Scientist: A proline, the first of an adjacent pair, sits in a helical patch on a DUF3168 domain-containing protein from Thermaceae. That protein is our target, and the binder is an antibody Fv.

Target sequence: MASLQAAALRQFYAALETYPPLVALTGHVPGATSLGAGARIIGDSVRLRPHPIPGVVLGLGNRNQGGKATTHEALRDWEISLLVWAEDVFQAAEIAEAVEDFCSLARWETGPVRQAQWVSSQQMELSQDQEYISVLITVRLRIA

Starting design: VH: QITLKESGPTLVKPTQTLTLTCTVSGFSLSKYILHWIRQPPGKALEWLGVIYTSRFKAYNAAFMSRLTITKDNSKNQVVLTMNNMDPVDTATYYCARMGVTMKALDYWGQGTLVTVSS VL: DIQMTQSPSSLSASVGDRVTITCKASQDIRSWLAWYQQKPGKAPKLLIYDASNRYTGVPDRFSGSGYGTDFTFTISSLQPEDIATYFCQQNSVFSSTFGQGTKLEIK

How should I read the trials?

Colleague: All structures and binding verdicts are computed, with no experiment behind them. Each trial is compared with the incumbent, the best design so far. Numbering is sequential along each chain. Binder residues carry VH or VL, and the rest are the target's.

Scientist: Give a verdict on VH Y32F: tighter, looser or the same?

Colleague: About the same predicted binding, so the start stays. This CDR-H1 tyrosine rests against R107, whereas phenylalanine only grazes L105. VH K31 gains a hydrogen bond to S104 while VH R55 loses its salt bridge to E97, changes that may offset each other.

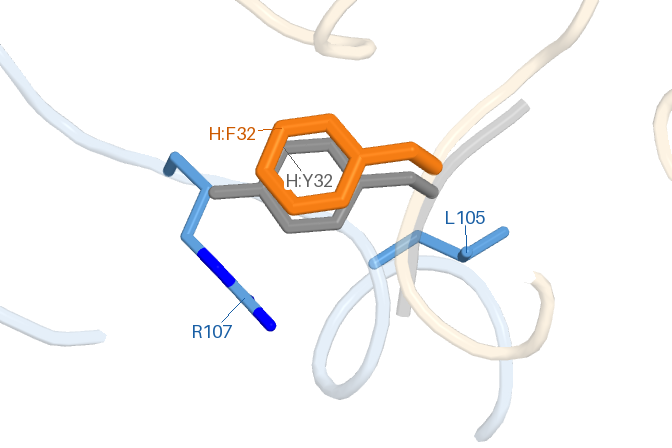
VH Y32F near L105 and R107, with the old side chain gray, the new one orange and target residues blue. In every panel, a dashed line is a polar contact in that particular model; the text counts only contacts that most of the models share.

Scientist: Does the binder attach better after VH G99I and VH K103R?

Colleague: Yes, far better in the prediction, and both are carried forward. In CDR-H3, isoleucine reaches R107 where glycine had no steady contact, and arginine keeps lysine's hydrogen bond to T18. VH T101 gains F102, while VH K31 and VH Y32 stop packing against R107. Replacing glycine may also steady the loop, but neither substitution can be credited alone.

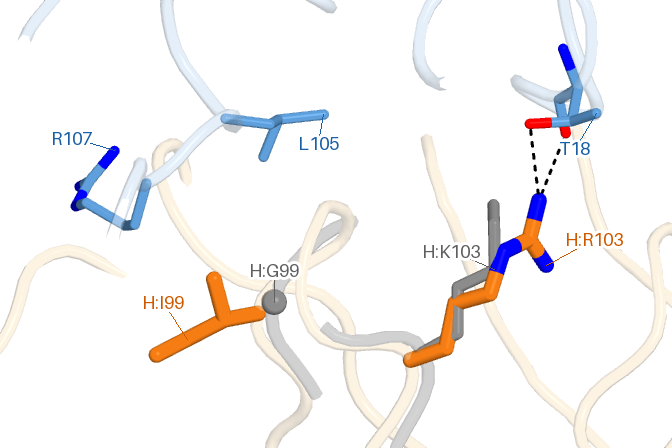
VH G99I and VH K103R with target residues T18, L105 and R107.

Scientist: Do VH Y52L and VH R103N make it stick better?

Colleague: No, predicted binding is far worse, and the incumbent stands. The CDR-H2 tyrosine lies against Y19, P20 and P21, and the arginine bonds to T18. The variant cannot be placed reliably, so there are no new contacts to explain the loss.

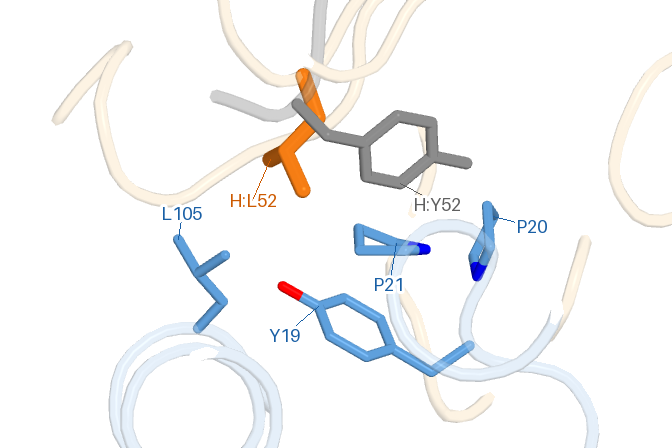
VH Y52L with target residues Y19, P20, P21 and L105.

Scientist: How would you categorise VH K31N with VH V100L?

Colleague: Affinity-enhancing, as modelled, and both join the incumbent. Lysine puts a positive charge near the positive R107. Neutral asparagine packs against that arginine and hydrogen-bonds to the S104 backbone. Leucine keeps valine's neighbours, Y19, F102, L105 and A106. Elsewhere, VH Y32 regains R107, VH T53 and VH R55 engage D101, and VH T101 loses F102. Less repulsion and fuller hydrophobic packing could both contribute.

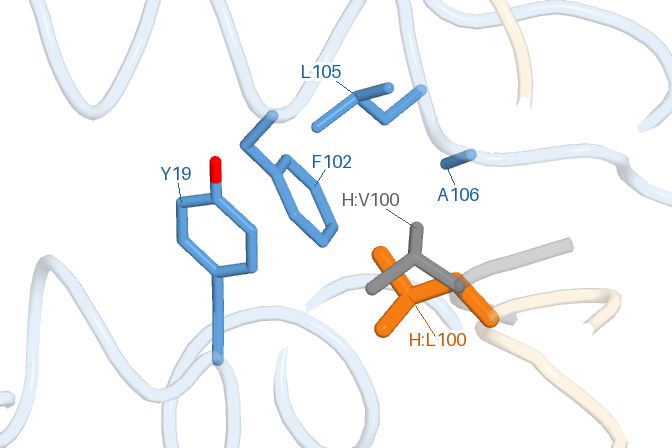
VH V100L among target residues Y19, F102, L105 and A106.

Scientist: Is the effect of VH F56L with VH I99R positive, negative or null?

Colleague: Strongly negative for predicted affinity, so neither is kept. Leucine retains the ring's contacts with P20 and P21 but misses A24. Arginine forms a salt bridge with E109, which the incumbent's isoleucine packs against. However, both D101 contacts disappear and VH L100 loses A106. The new charge pair apparently cannot make up for those losses.

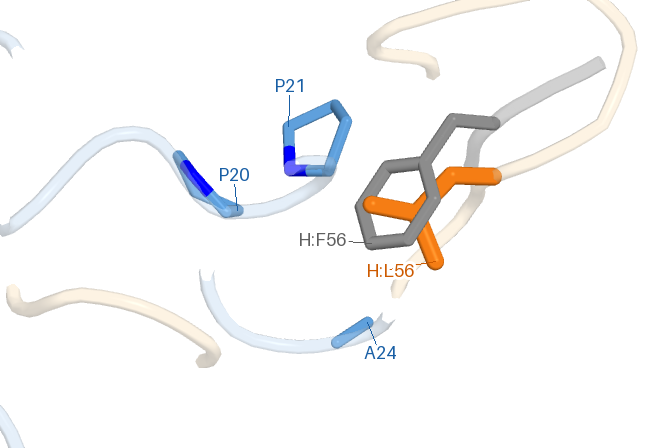
VH F56L beside target residues P20, P21 and A24.

Scientist: Tighter, looser or the same with VH A58L?

Colleague: Tighter, by prediction, making this the incumbent. Alanine has no steady target contact at this CDR-H2 position, and leucine just brushes P20. So small a contact does not really explain the gain.

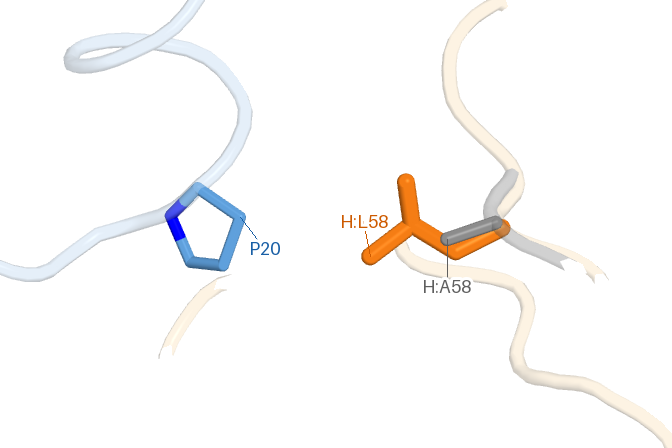
VH A58L near target residue P20.

Scientist: Does it attach better with VH L100E and VH R103P?

Colleague: No, it is expected to attach far less well, and both are dropped. No reliable pose emerges. Glutamate would put a charge into leucine's hydrophobic patch, while proline would remove the side-chain bond to T18 and constrain CDR-H3. Either could be responsible.

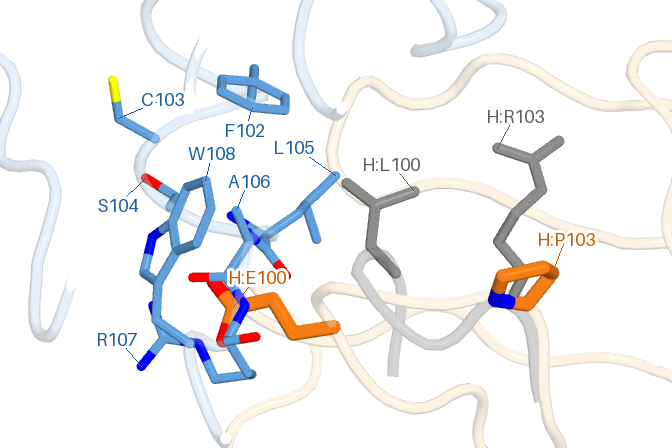
VH L100E and VH R103P laid onto the incumbent's pose, beside target residues F102 through W108.

Scientist: Do VH R103K and VL V93I improve binding?

Colleague: No, computed binding stays roughly where it is, and the incumbent remains. Lysine preserves the hydrogen bond to T18. In CDR-L3, isoleucine keeps valine's contacts with T18, P20 and V23 and adds P30. Both positions seem to tolerate a close chemical relative.

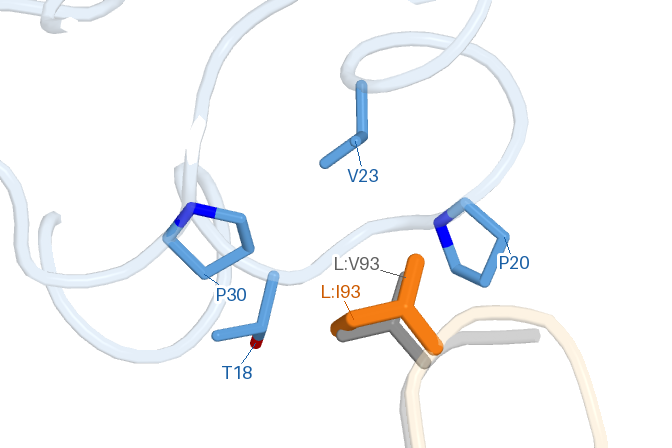
VL V93I with target residues T18, P20, V23 and P30.

Scientist: Which category fits VH Y52I with VH T101F?

Colleague: Affinity-reducing in the model, so neither is kept. Isoleucine still meets both prolines and adds Y19. Threonine lies along A106, R107 and W108 and bonds to the R107 backbone, whereas phenylalanine meets Q11, A15 and W108 without that bond. Losing the bond, the tyrosine or both may be the cost.

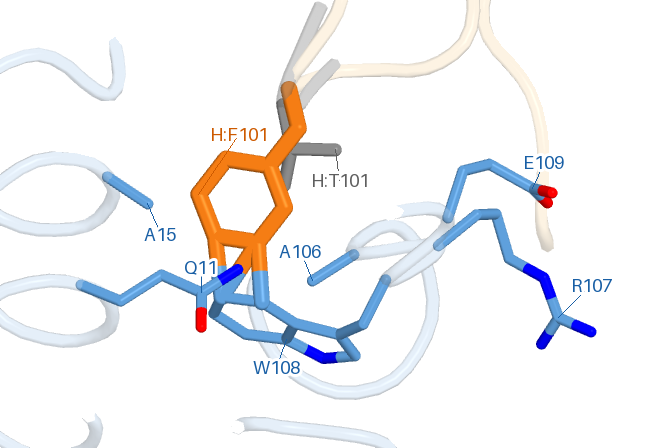
VH T101F with target residues Q11, A15 and A106 through E109.

Scientist: Positive, negative or null for VH T53H with VH M102T?

Colleague: Negative for predicted affinity, and the incumbent holds. VH T53 packs against D101, while histidine only skims Y19, P21 and D101. In CDR-H3, threonine contacts E109 more fully than methionine does. VH N31 also loses its bond to S104, so the losses may outweigh that gain.

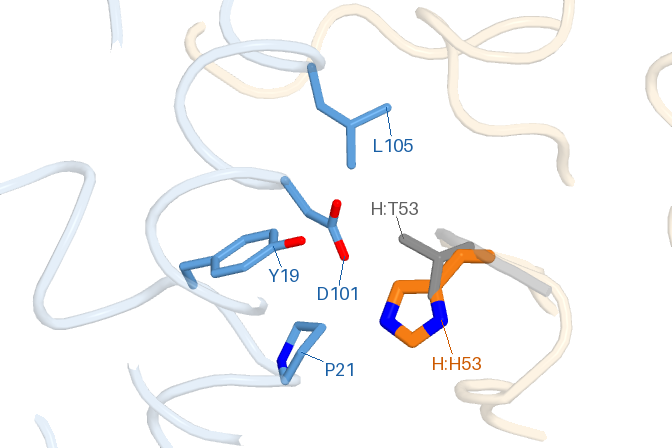
VH T53H near target residues Y19, P21, D101 and L105.

Scientist: What is the verdict on VH I33L with VH R55P?

Colleague: Far looser, as predicted, so both are dropped. The incumbent's isoleucine rests on L105, and its arginine pairs with E97 and D101. Proline cannot form those salt bridges and may distort CDR-H2, but the variant has no dependable pose and the two effects cannot be separated.

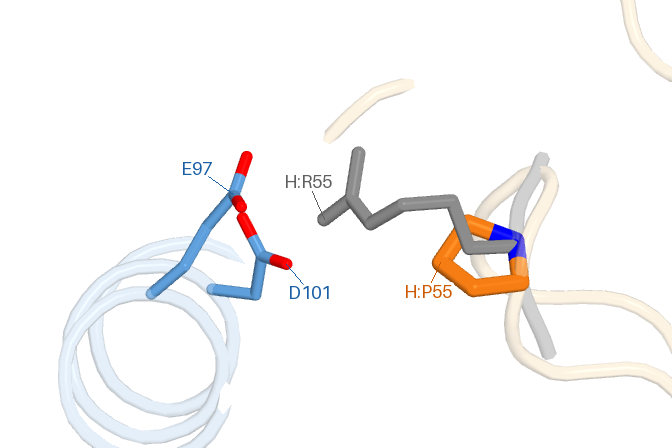
VH R55P laid onto the incumbent's pose, near target residues E97 and D101.

Scientist: Is attachment better after VH Y52N and VL Y49W?

Colleague: No, modelled attachment is far weaker, and the incumbent stays. Asparagine trades packing against the prolines for a hydrogen bond to Y19. In the framework, tryptophan lies against E109 and T110, where tyrosine only grazes T110. VH I99 gains R107, but VH F56 and VL F94 lose A24, and VL R30 loses its bond to the P30 backbone. The losses around the prolines may dominate.

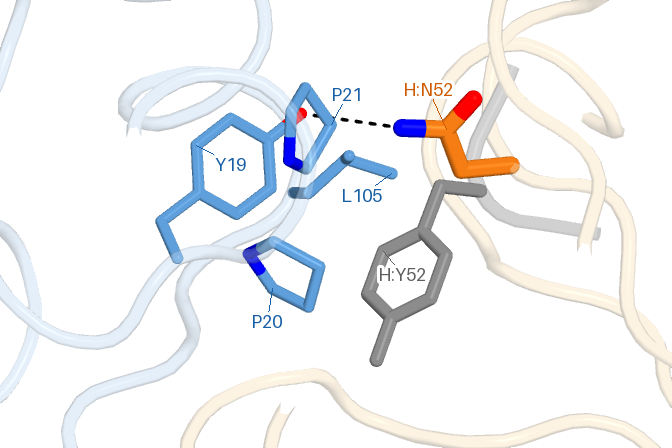
VH Y52N with target residues Y19, P20, P21 and L105.

Scientist: Does VH Y52F alone make it stick better?

Colleague: No, predicted binding is far worse, so it is not kept. The ring still meets P20 and P21 and adds Y19, and VH I99 gains R107. Yet VH R55 loses E97, and VL V93 loses T18 and V23. Only a hydroxyl has gone, so it may help seat the binder, though no hydrogen bond from it to the target is evident.

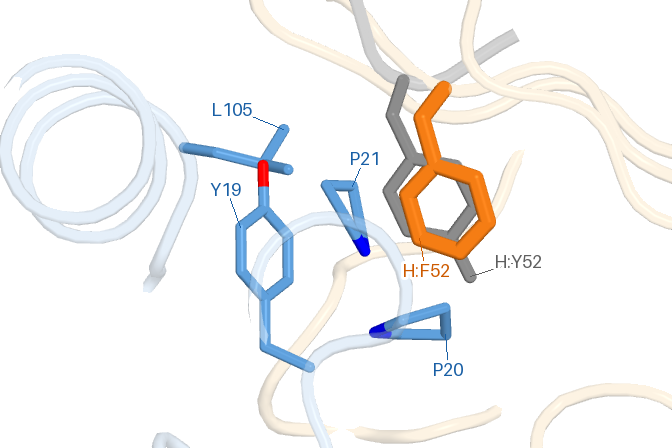
VH Y52F with target residues Y19, P20, P21 and L105.

Scientist: Categorise VH Y52L on its own.

Colleague: Strongly affinity-reducing, by prediction, and the incumbent stands. Leucine touches Y19 as well as both prolines, and VH I99 again gains R107, but VL V93 loses T18, P20 and V23. Hydrophobic contact alone seems insufficient here. This substitution could also account for the earlier loss alongside VH R103N.

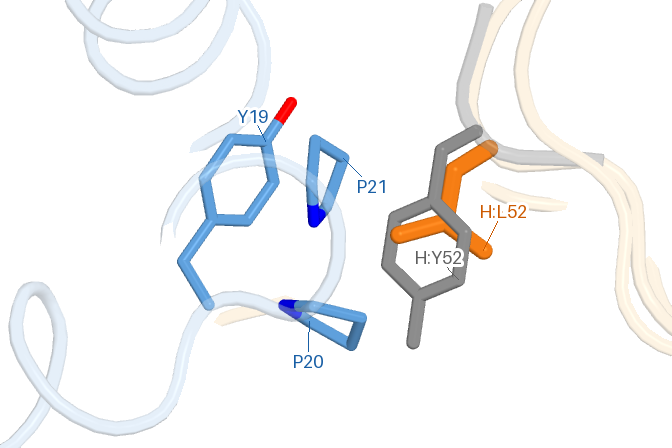
VH Y52L beside target residues Y19, P20 and P21.

Scientist: What is the effect of VH L100V with VL R30M?

Colleague: Negative for computed affinity, so neither is kept. Valine touches the same residues as leucine, with less bulk. In CDR-L1, arginine's salt bridge to E17 and bond to the P30 backbone give way to methionine packing against P30. VL W32 gains P30 and VH I99 gains R107, apparently without compensating. Either substitution may contribute.

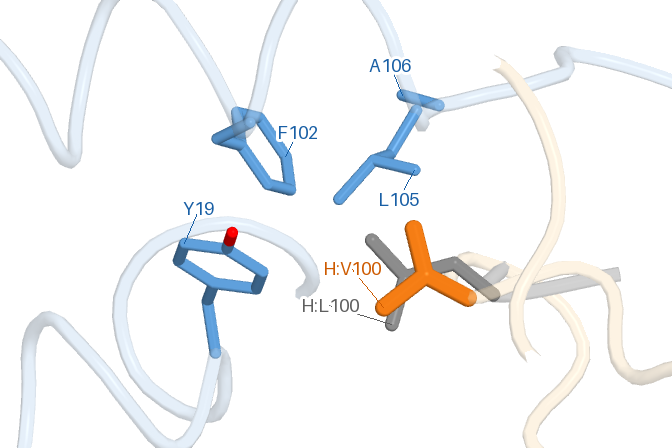
VH L100V among target residues Y19, F102, L105 and A106.

Scientist: Tighter, looser or the same with VL V93L?

Colleague: About the same in the prediction, so valine stays. Leucine keeps T18, P20 and V23. VH F56 loses A24 and VL R30 loses E17, which suggests that neither contact is indispensable.

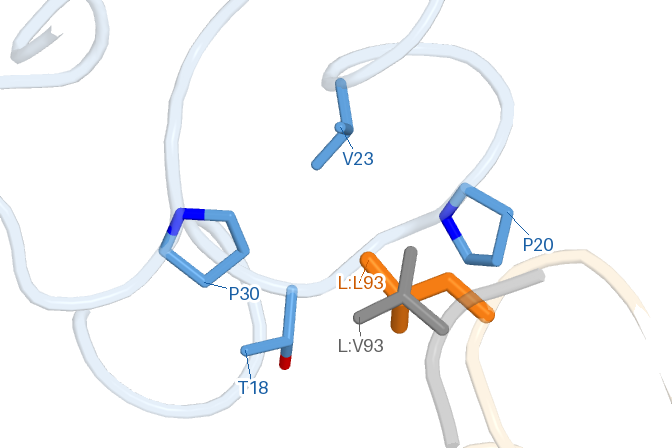
VL V93L with target residues T18, P20, V23 and P30.

Scientist: Which design ranks best overall?

Colleague: The one carrying VH K31N, VH A58L, VH G99I, VH V100L and VH K103R, with VL unchanged. Its interface is modelled with confidence, and it is predicted to bind far better than the start.

Its sequence: VH: QITLKESGPTLVKPTQTLTLTCTVSGFSLSNYILHWIRQPPGKALEWLGVIYTSRFKLYNAAFMSRLTITKDNSKNQVVLTMNNMDPVDTATYYCARMILTMRALDYWGQGTLVTVSS VL: DIQMTQSPSSLSASVGDRVTITCKASQDIRSWLAWYQQKPGKAPKLLIYDASNRYTGVPDRFSGSGYGTDFTFTISSLQPEDIATYFCQQNSVFSSTFGQGTKLEIK

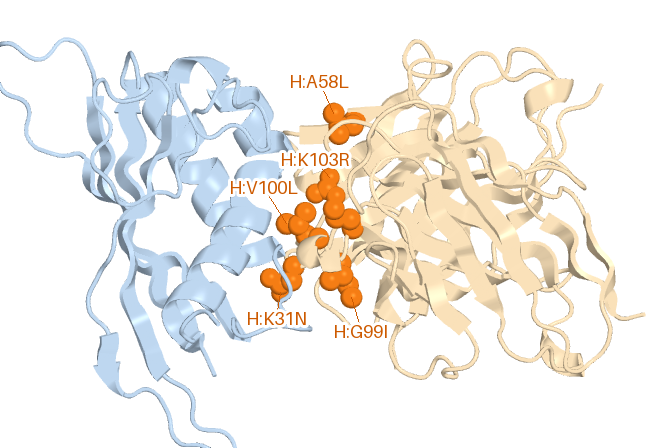
The whole final complex, with the target pale blue, the binder pale orange and side chains that differ from the start as orange spheres.

Scientist: So what does this target want from a binder?

Colleague: The predictions favor aromatic cover over the P20 and P21 patch, from VH Y52, VH F56 and VL F94. The tyrosine has the clearest support, since every variant replacing it ranks lower. They also favor aliphatic packing around L105, from VH L100 and VH I33, and neutral VH N31 beside R107. VH I99 and VH L58 belong to the favored design too, though neither has substantial, steady target contact in it.

Polar side chains complete the interface. VH N31 and VH T101 bond to the target's backbone, VH R103 bonds to T18, VH R55 pairs with E97 and D101, and VL R30 pairs with E17. Lysine appears acceptable at VH 103, as do isoleucine and leucine at VL 93.

The predictions argue most directly against replacing VH Y52, even with phenylalanine. With less certainty, because the substitutions come in pairs, they disfavor charge at VH 99 or VH 100, proline at VH 55 or VH 103, and bulky rings in place of VH T53 or VH T101.